The target is a DUF2384 domain-containing protein from Pseudomonadota.

Target sequence: MDLRWTAFAAICHEEFHRCAFPAELVAACGGHEDIAWATYFHLRGDALAWLSREVPALDGDTPESLLGADQADAVRHCLWSMPC

Starting nanobody binder, numbered sequentially: DVQLVESGGGLVQAGGSLRLSCAASGFTLSDYLMYWGRQAPGKGREWVSGILPSRNPKAYASSVKGRFTISRDNAKNTLYLQMNNLKPEDTALYYCAKIEIGGRTRSYEDAPEYWGQGTQVTVSS

In silico complex, binder last:
């Protein structure tokens, strides 16, 4: 795993305790805990809805479809590009 | 030019403390994701602690949590790592790194990464 992503995801993890639906979000992220942390960091209460949304930055794919197609890194890149 | 200079390493007995500094020049340290990494002899690089630019959220590797504290002094453009209750397994070359994050890059793989030469920490039993 790239240390740049690791550094970012670890910081997202520290805020993940505030998530009221952690197990559901991790499951919706295909078990990718780092993606669940980053998704909650950016989207908060909208995190689950965002995973089912057609996202322009993903060429109109949904995050969950890319996770199911073994393209988890595309979702990480999308989350990285969002404003902090 | 971007430059990062680590200092504060040395030889210390187990249970002791050290404070590492990372003096930054050529950029405003508080605008970037900054982290400390380390590399022990014969091992790969390990992420230790990081801090984001806005609201200063920070994180620690599980092996150092509760013992190490990352901080920064924006007036001195300097990043710190306070290391307490040091253990022999903390022996490593420690380095700081600067990463551009958020709307400034499209991908973490495209984000420039800069690091210093590092400072040696040796913890004796």
């Amino acid at each position: 795993m790239d240390l740049r992503w690791t550094a970012f995801a670890a910081i997202c993890h520290e805020e993940f305790h505030r998530c009221a639906f952690p197990a559901e979000l991790v499951a919706a992220c295909g078990g990718h805990e780092d993606i669940a942390w980053a998704t909650y960091f950016h989207l908060r209460g909208d995190a689950l809805a965002w995973l089912s949304r057609e996202v322009p930055a993903l060429d109109g794919d949904t995050p969950e479809s890319l996770l199911g197609a073994d393209q988890a890194d595309a979702v990480r890149h999308c989350l990285w590009s969002m404003p902090c | 030019d971007v430059q990062l200079v680590e200092s504060g390493g040395g030889l210390v007995q187990a249970g002791g403390s050290l404070r590492l500094s990372c003096a930054a020049s050529g950029f405003t340290l508080s605008d970037y994701l900054m982290y400390w990494g380390r590399q022990a002899p014969g091992k790969g690089r390990e992420w230790v602690s990081g801090i984001l630019p806005s609201r200063n959220p920070k994180a620690y590797a599980s092996s150092v949590k509760g013992r190490f504290t990352i901080s920064r002094d924006n007036a001195k453009n300097t990043l710190y790592l306070q290391m307490n209750n040091l253990k022999p397994e903390d022996t490593a070359l420690y380095y700081c790194a600067k990463i551009e994050i958020g709307g400034r890059t499209r991908s973490y793989e495209d984000a420039p990464e800069y690091w210093g030469q590092g400072t040696q920490v040796t913890v004796s039993s």

All structures and binding effects described here are computed rather than measured.

## Design 1

After L to N at position 33, P to L at position 57 and Y to F at position 108, does the nanobody bind more or less avidly?

Prediction: Apparently neither, so the starting design remains the parent sequence. L57 reaches target E15 and F41, but N33 only grazes target F8, F108 cannot hydrogen bond to target D73, and binder I101 loses its packing. Gains and losses may cancel.

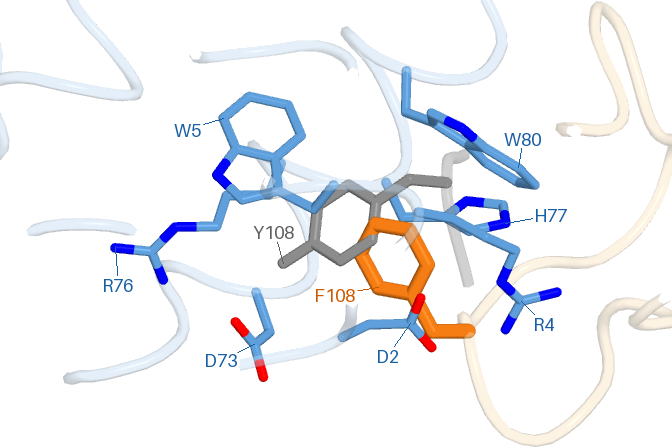
Y to F at position 108, old side chain overlaid in gray and new in orange, with target residues including D73 and W80 in blue. Each close-up shows one of several predicted models, with close polar atoms joined by dashes; the description keeps to bonds found in a majority of the models.

## Design 2

With only P to L at position 57, does the binder hold on as well as before?

Prediction: Yes, and far better. Proline touches target I11, while leucine also reaches E15 and F41, probably covering this partly hydrophobic patch more fully. Nearby, binder R55 gains a salt bridge to target E15, though binder K65 loses one to target E14. This becomes the parent sequence.

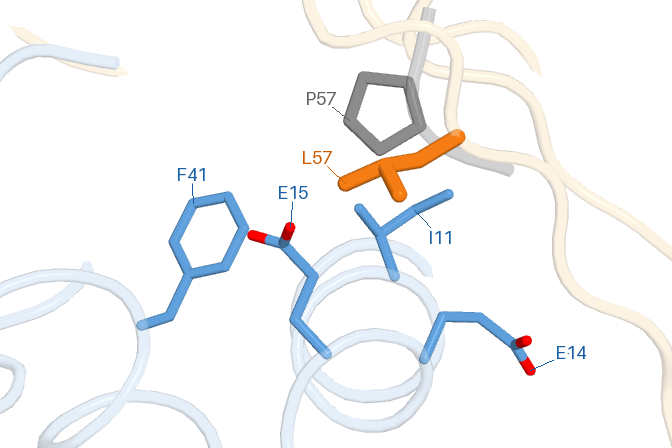
P to L at position 57, beside target I11, E15 and F41.

## Design 3

Would Y to H at position 108 make binding worse or better?

Prediction: Neither. The smaller ring keeps target W5 and W80, loses H77, and hydrogen bonds to D2 instead of D73, apparently an even trade. Tyrosine stays.

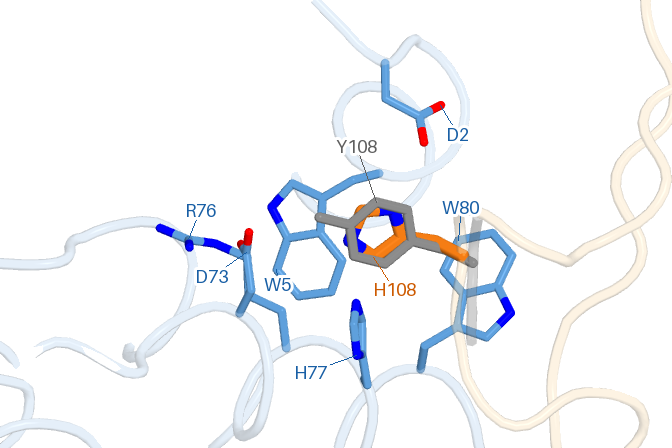
Y to H at position 108, among target D2, W5, D73 and W80.

## Design 4

After I to Y at position 99, G to Q at position 103 and S to W at position 107, is binding tighter or weaker?

Prediction: Weaker, so the edits are dropped. Y99 adds a hydrogen bond to the target's R4 backbone, but binder positions 102 and 103 lose backbone bonds to target W80 and S81, and W107 loses serine's bond to target H77. The added bulk may unseat this loop, CDR3.

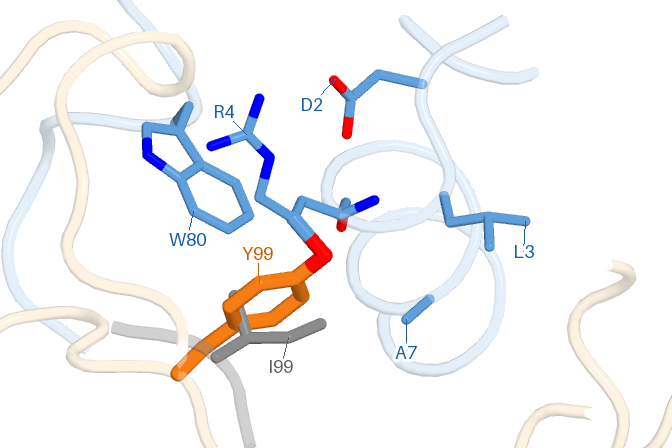
I to Y at position 99, near target R4 and W80.

## Design 5

Does the variant with T to V at position 105 keep its hold?

Prediction: Yes, just as well. These similarly sized side chains both merely brush target W80 and S81, so the hydroxyl seems dispensable. The parent sequence stands.

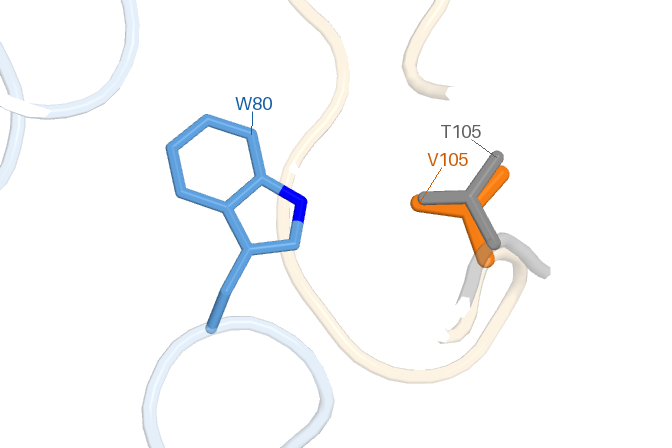
T to V at position 105, near target W80.

## Design 6

Would L to D at position 33, G to A at position 50 and I to L at position 99 help or hurt binding?

Prediction: Hurt, and badly. Binder L33 lies against target A7, F8 and I11, whereas aspartate hardly reaches F8, and a charge beside that greasy surface is probably costly. L99 also loses target W80, while A50 gains packing on target A7 and I11. No edit can be singled out, and none is kept.

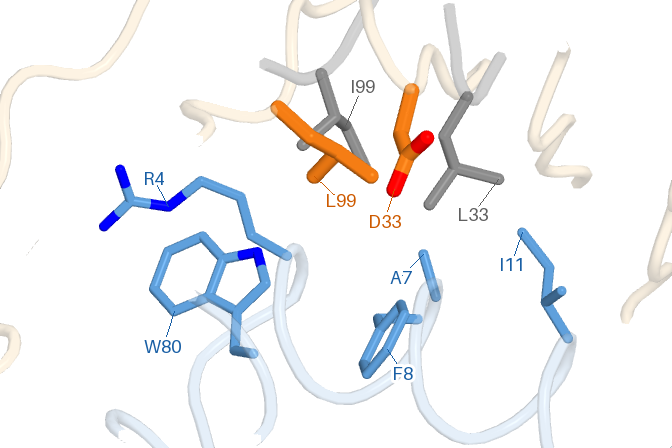
I to L at position 99 and L to D at position 33, with target A7, F8, I11 and W80.

## Design 7

After E to R at position 109, does the nanobody bind more or less avidly?

Prediction: Binding looks unchanged. Arginine replaces a like-charge pairing with a salt bridge to target D73, but the backbone hydrogen bond to target R4 disappears, perhaps offsetting the gain. Glutamate stays.

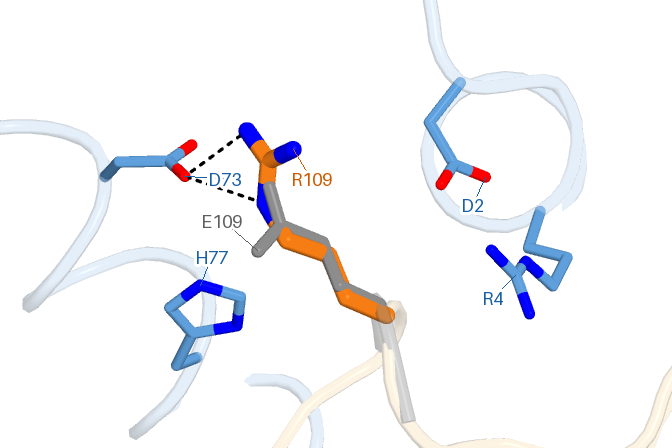
E to R at position 109, near target R4, D73 and H77.

## Design 8

With E to L at position 100, does the binder hold on as well as before?

Prediction: Yes, about equally. Either residue only skims target W80, so leucine probably finds little to bury itself against. The edit is not kept.

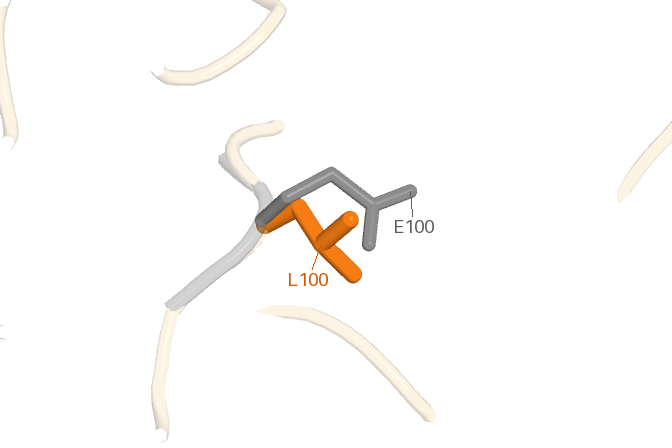
E to L at position 100, with no target residue close enough to draw.

## Design 9

Would L to R at position 57, S to V at position 107 and E to I at position 113 make binding worse or better?

Prediction: Worse. R57 forms a salt bridge with target E15, but gives up I11 and approaches the positive R44. V107 cannot donate serine's hydrogen bond to target H77, and binder L33 loses its packing. I113 adds target L3, seemingly too little compensation, and the parent sequence stands.

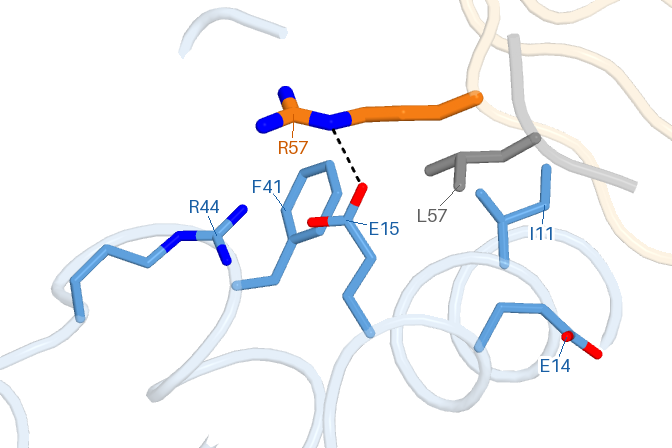
L to R at position 57, among target I11, E15, F41 and R44.

## Design 10

After L to V at position 52, I to V at position 99 and R to K at position 106, is binding tighter or weaker?

Prediction: Weaker, it seems. The edited positions explain little: both valines keep their partners, and position 106 remains peripheral. Elsewhere, binder L33 loses target I11, binder I101 loses target F8, and binder G102 loses its backbone bond, suggesting a looser fit. The edits are dropped.

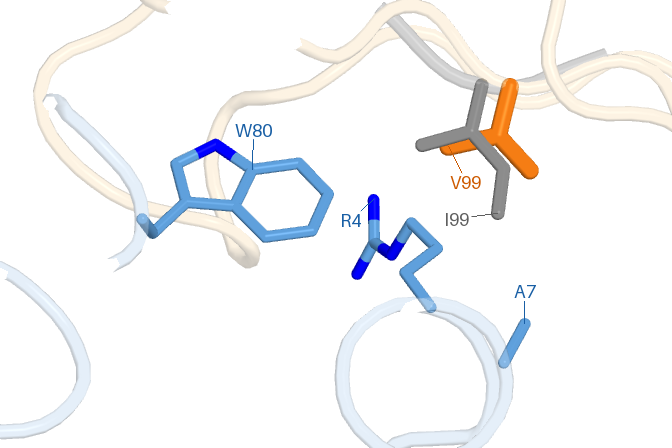
I to V at position 99, near target R4, A7 and W80.

## Design 11

With S to N at position 30, N to D at position 56 and L to P at position 57, does the binder keep its hold?

Prediction: No, it holds on far less well, and no bound arrangement can be modelled reliably. Binder S30 and N56 have no steady contacts to lose, making the removal of leucine a suspect. Yet the starting design docks with proline, so the other edits probably contribute. None is kept.

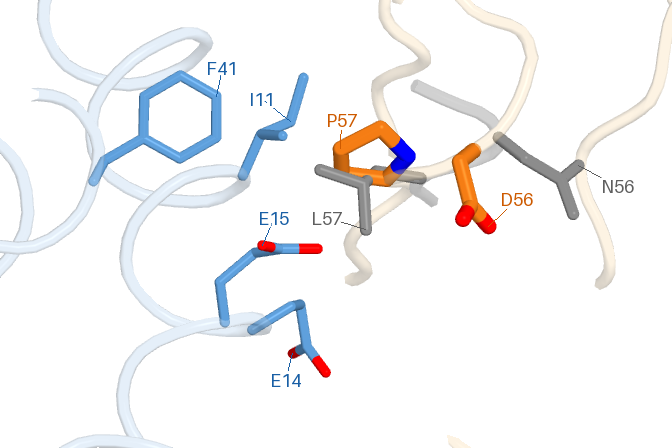
L to P at position 57 and N to D at position 56, with target I11, E15 and F41.

## Design 12

Would G to A at position 50, R to G at position 104 and A to T at position 111 make binding worse or better?

Prediction: Better. The methyl of A50 meets target A7 and I11, where glycine hardly reaches, and T111 adds a hydrogen bond to target W80. Position 104 has no steady contact either way. The credit cannot be divided, and all three edits enter the parent sequence.

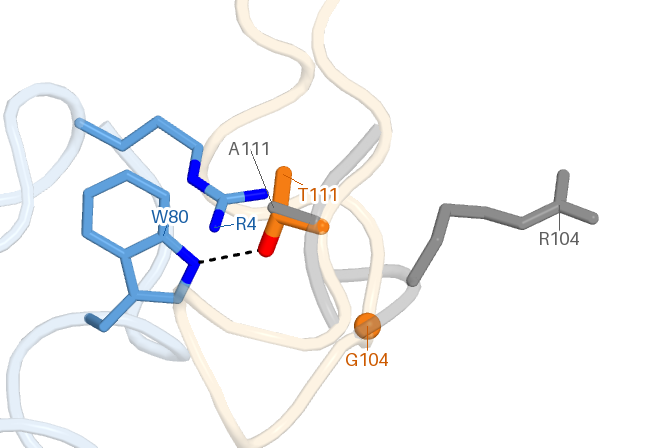
A to T at position 111 and R to G at position 104, with target R4 and W80.

## Design 13

After I to Y at position 99, R to I at position 106 and S to D at position 107, does the nanobody bind more or less avidly?

Prediction: Less avidly, so the edits are dropped. Y99 bonds to the target's R4 backbone but leaves W80. D107 loses target H77, although I106 now rests against it. As in design 4, tyrosine at 99 comes with the loss of S107, so either could be responsible.

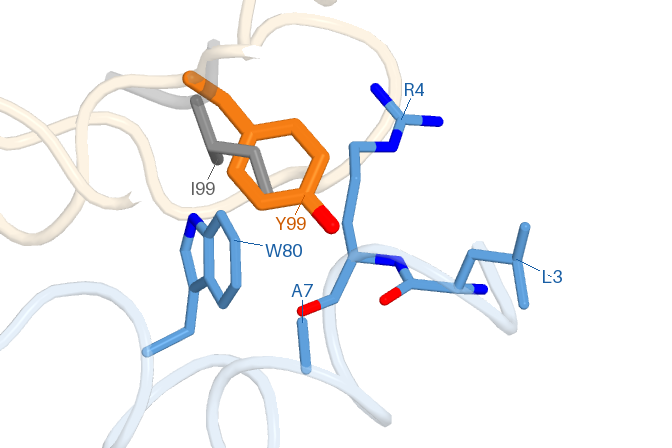
I to Y at position 99, near target R4, A7 and W80.

## Design 14

With A to G at position 50, I to V at position 99 and G to P at position 103, does the binder hold on as well as before?

Prediction: Yes, just as well. P103 finds target M82 and P83, and V99 keeps target R4 and W80. G50, however, surrenders alanine's packing, which may cancel the gain. The parent sequence stands.

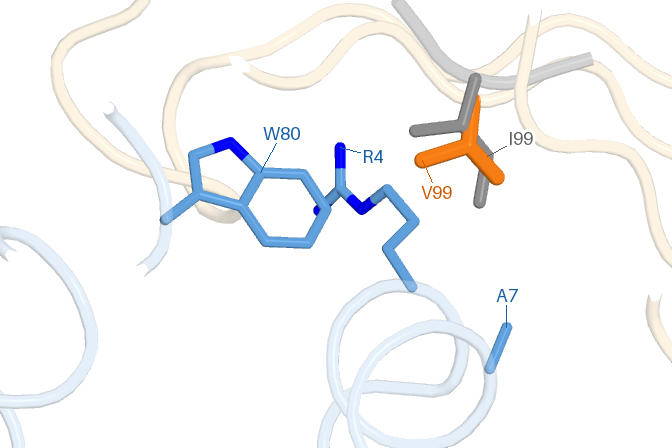
I to V at position 99, beside target R4, A7 and W80.

## Design 15

Would I to V at position 99, G to P at position 103 and T to V at position 105 help or hurt binding?

Prediction: Help, and all three are carried forward. V99 keeps its partners, P103 again meets target M82 and P83, and V105 settles onto target W80 with a backbone bond to S81. The backbones of binder E100 and G102 also bond to target W80, though binder T111 loses its bond there. Proline may steady the loop, and the advantage over design 14 could come from A50, V105 or both.

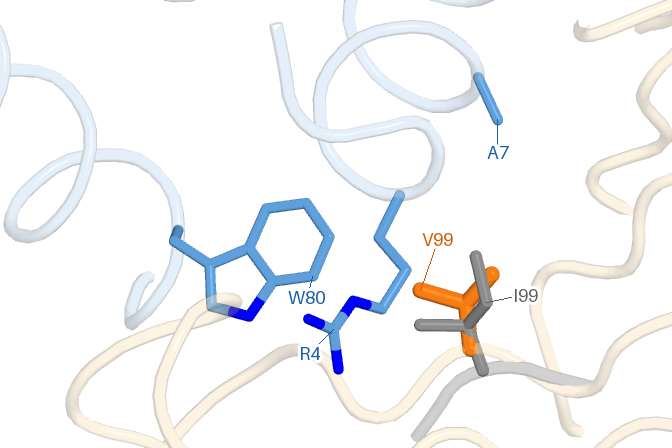
I to V at position 99, with target R4, A7 and W80.

## Design 16

After Y to H at position 35, S to R at position 54 and L to V at position 57, is binding tighter or weaker?

Prediction: Weaker. H35 loses target L3 and R4, R54 loses serine's hydrogen bond to the target's C84 backbone, and the shorter V57 trades target F41 for E14. Any of these could matter, and none is kept.

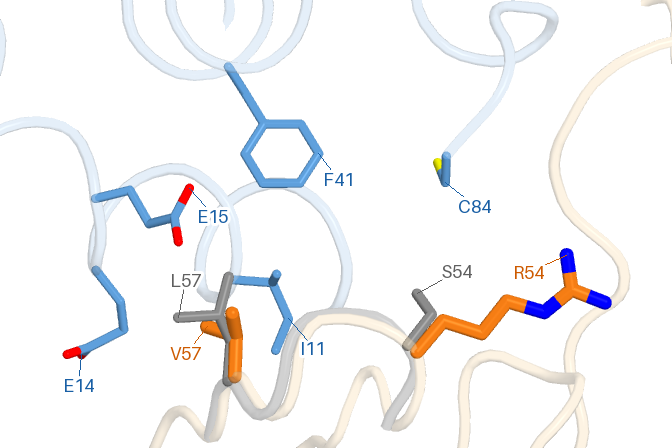
L to V at position 57 and S to R at position 54, with target I11, F41 and C84.

## What the target wants

Design 15 is the best overall, with predicted binding far better than the start. It carries A50, L57, V99, P103, G104, V105 and T111.

Final sequence: DVQLVESGGGLVQAGGSLRLSCAASGFTLSDYLMYWGRQAPGKGREWVSAILPSRNLKAYASSVKGRFTISRDNAKNTLYLQMNNLKPEDTALYYCAKVEIGPGVRSYEDTPEYWGQGTQVTVSS

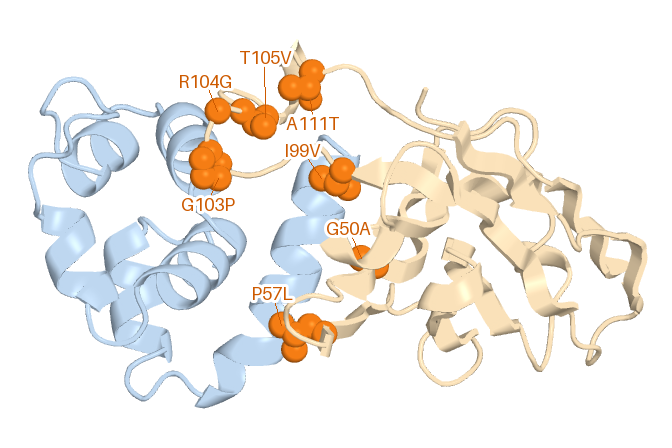
The final complex, target pale blue and binder pale orange, with side chains that differ from the start as orange spheres.

The predictions favor nonpolar cover over target A7, F8, I11 and F41. Leucine at binder position 57 has the clearest support, while L33, Y35, W47, A50, L52 and I101 complete that surface.

Around target R4, H77 and W80, they favor a close-fitting CDR3: isoleucine or valine at 99, a ring at 108, serine at 107, and backbone hydrogen bonds to target W80 and S81. Binder A50, P103, V105 and T111 appear in improvements only alongside other edits.

Designs with a charge at 33 or 57, tyrosine at 99, or a replacement for S107 are predicted to fare worse, though each carries several edits. A new salt bridge does not guarantee a predicted gain, and single edits where the binder only grazes the target change little.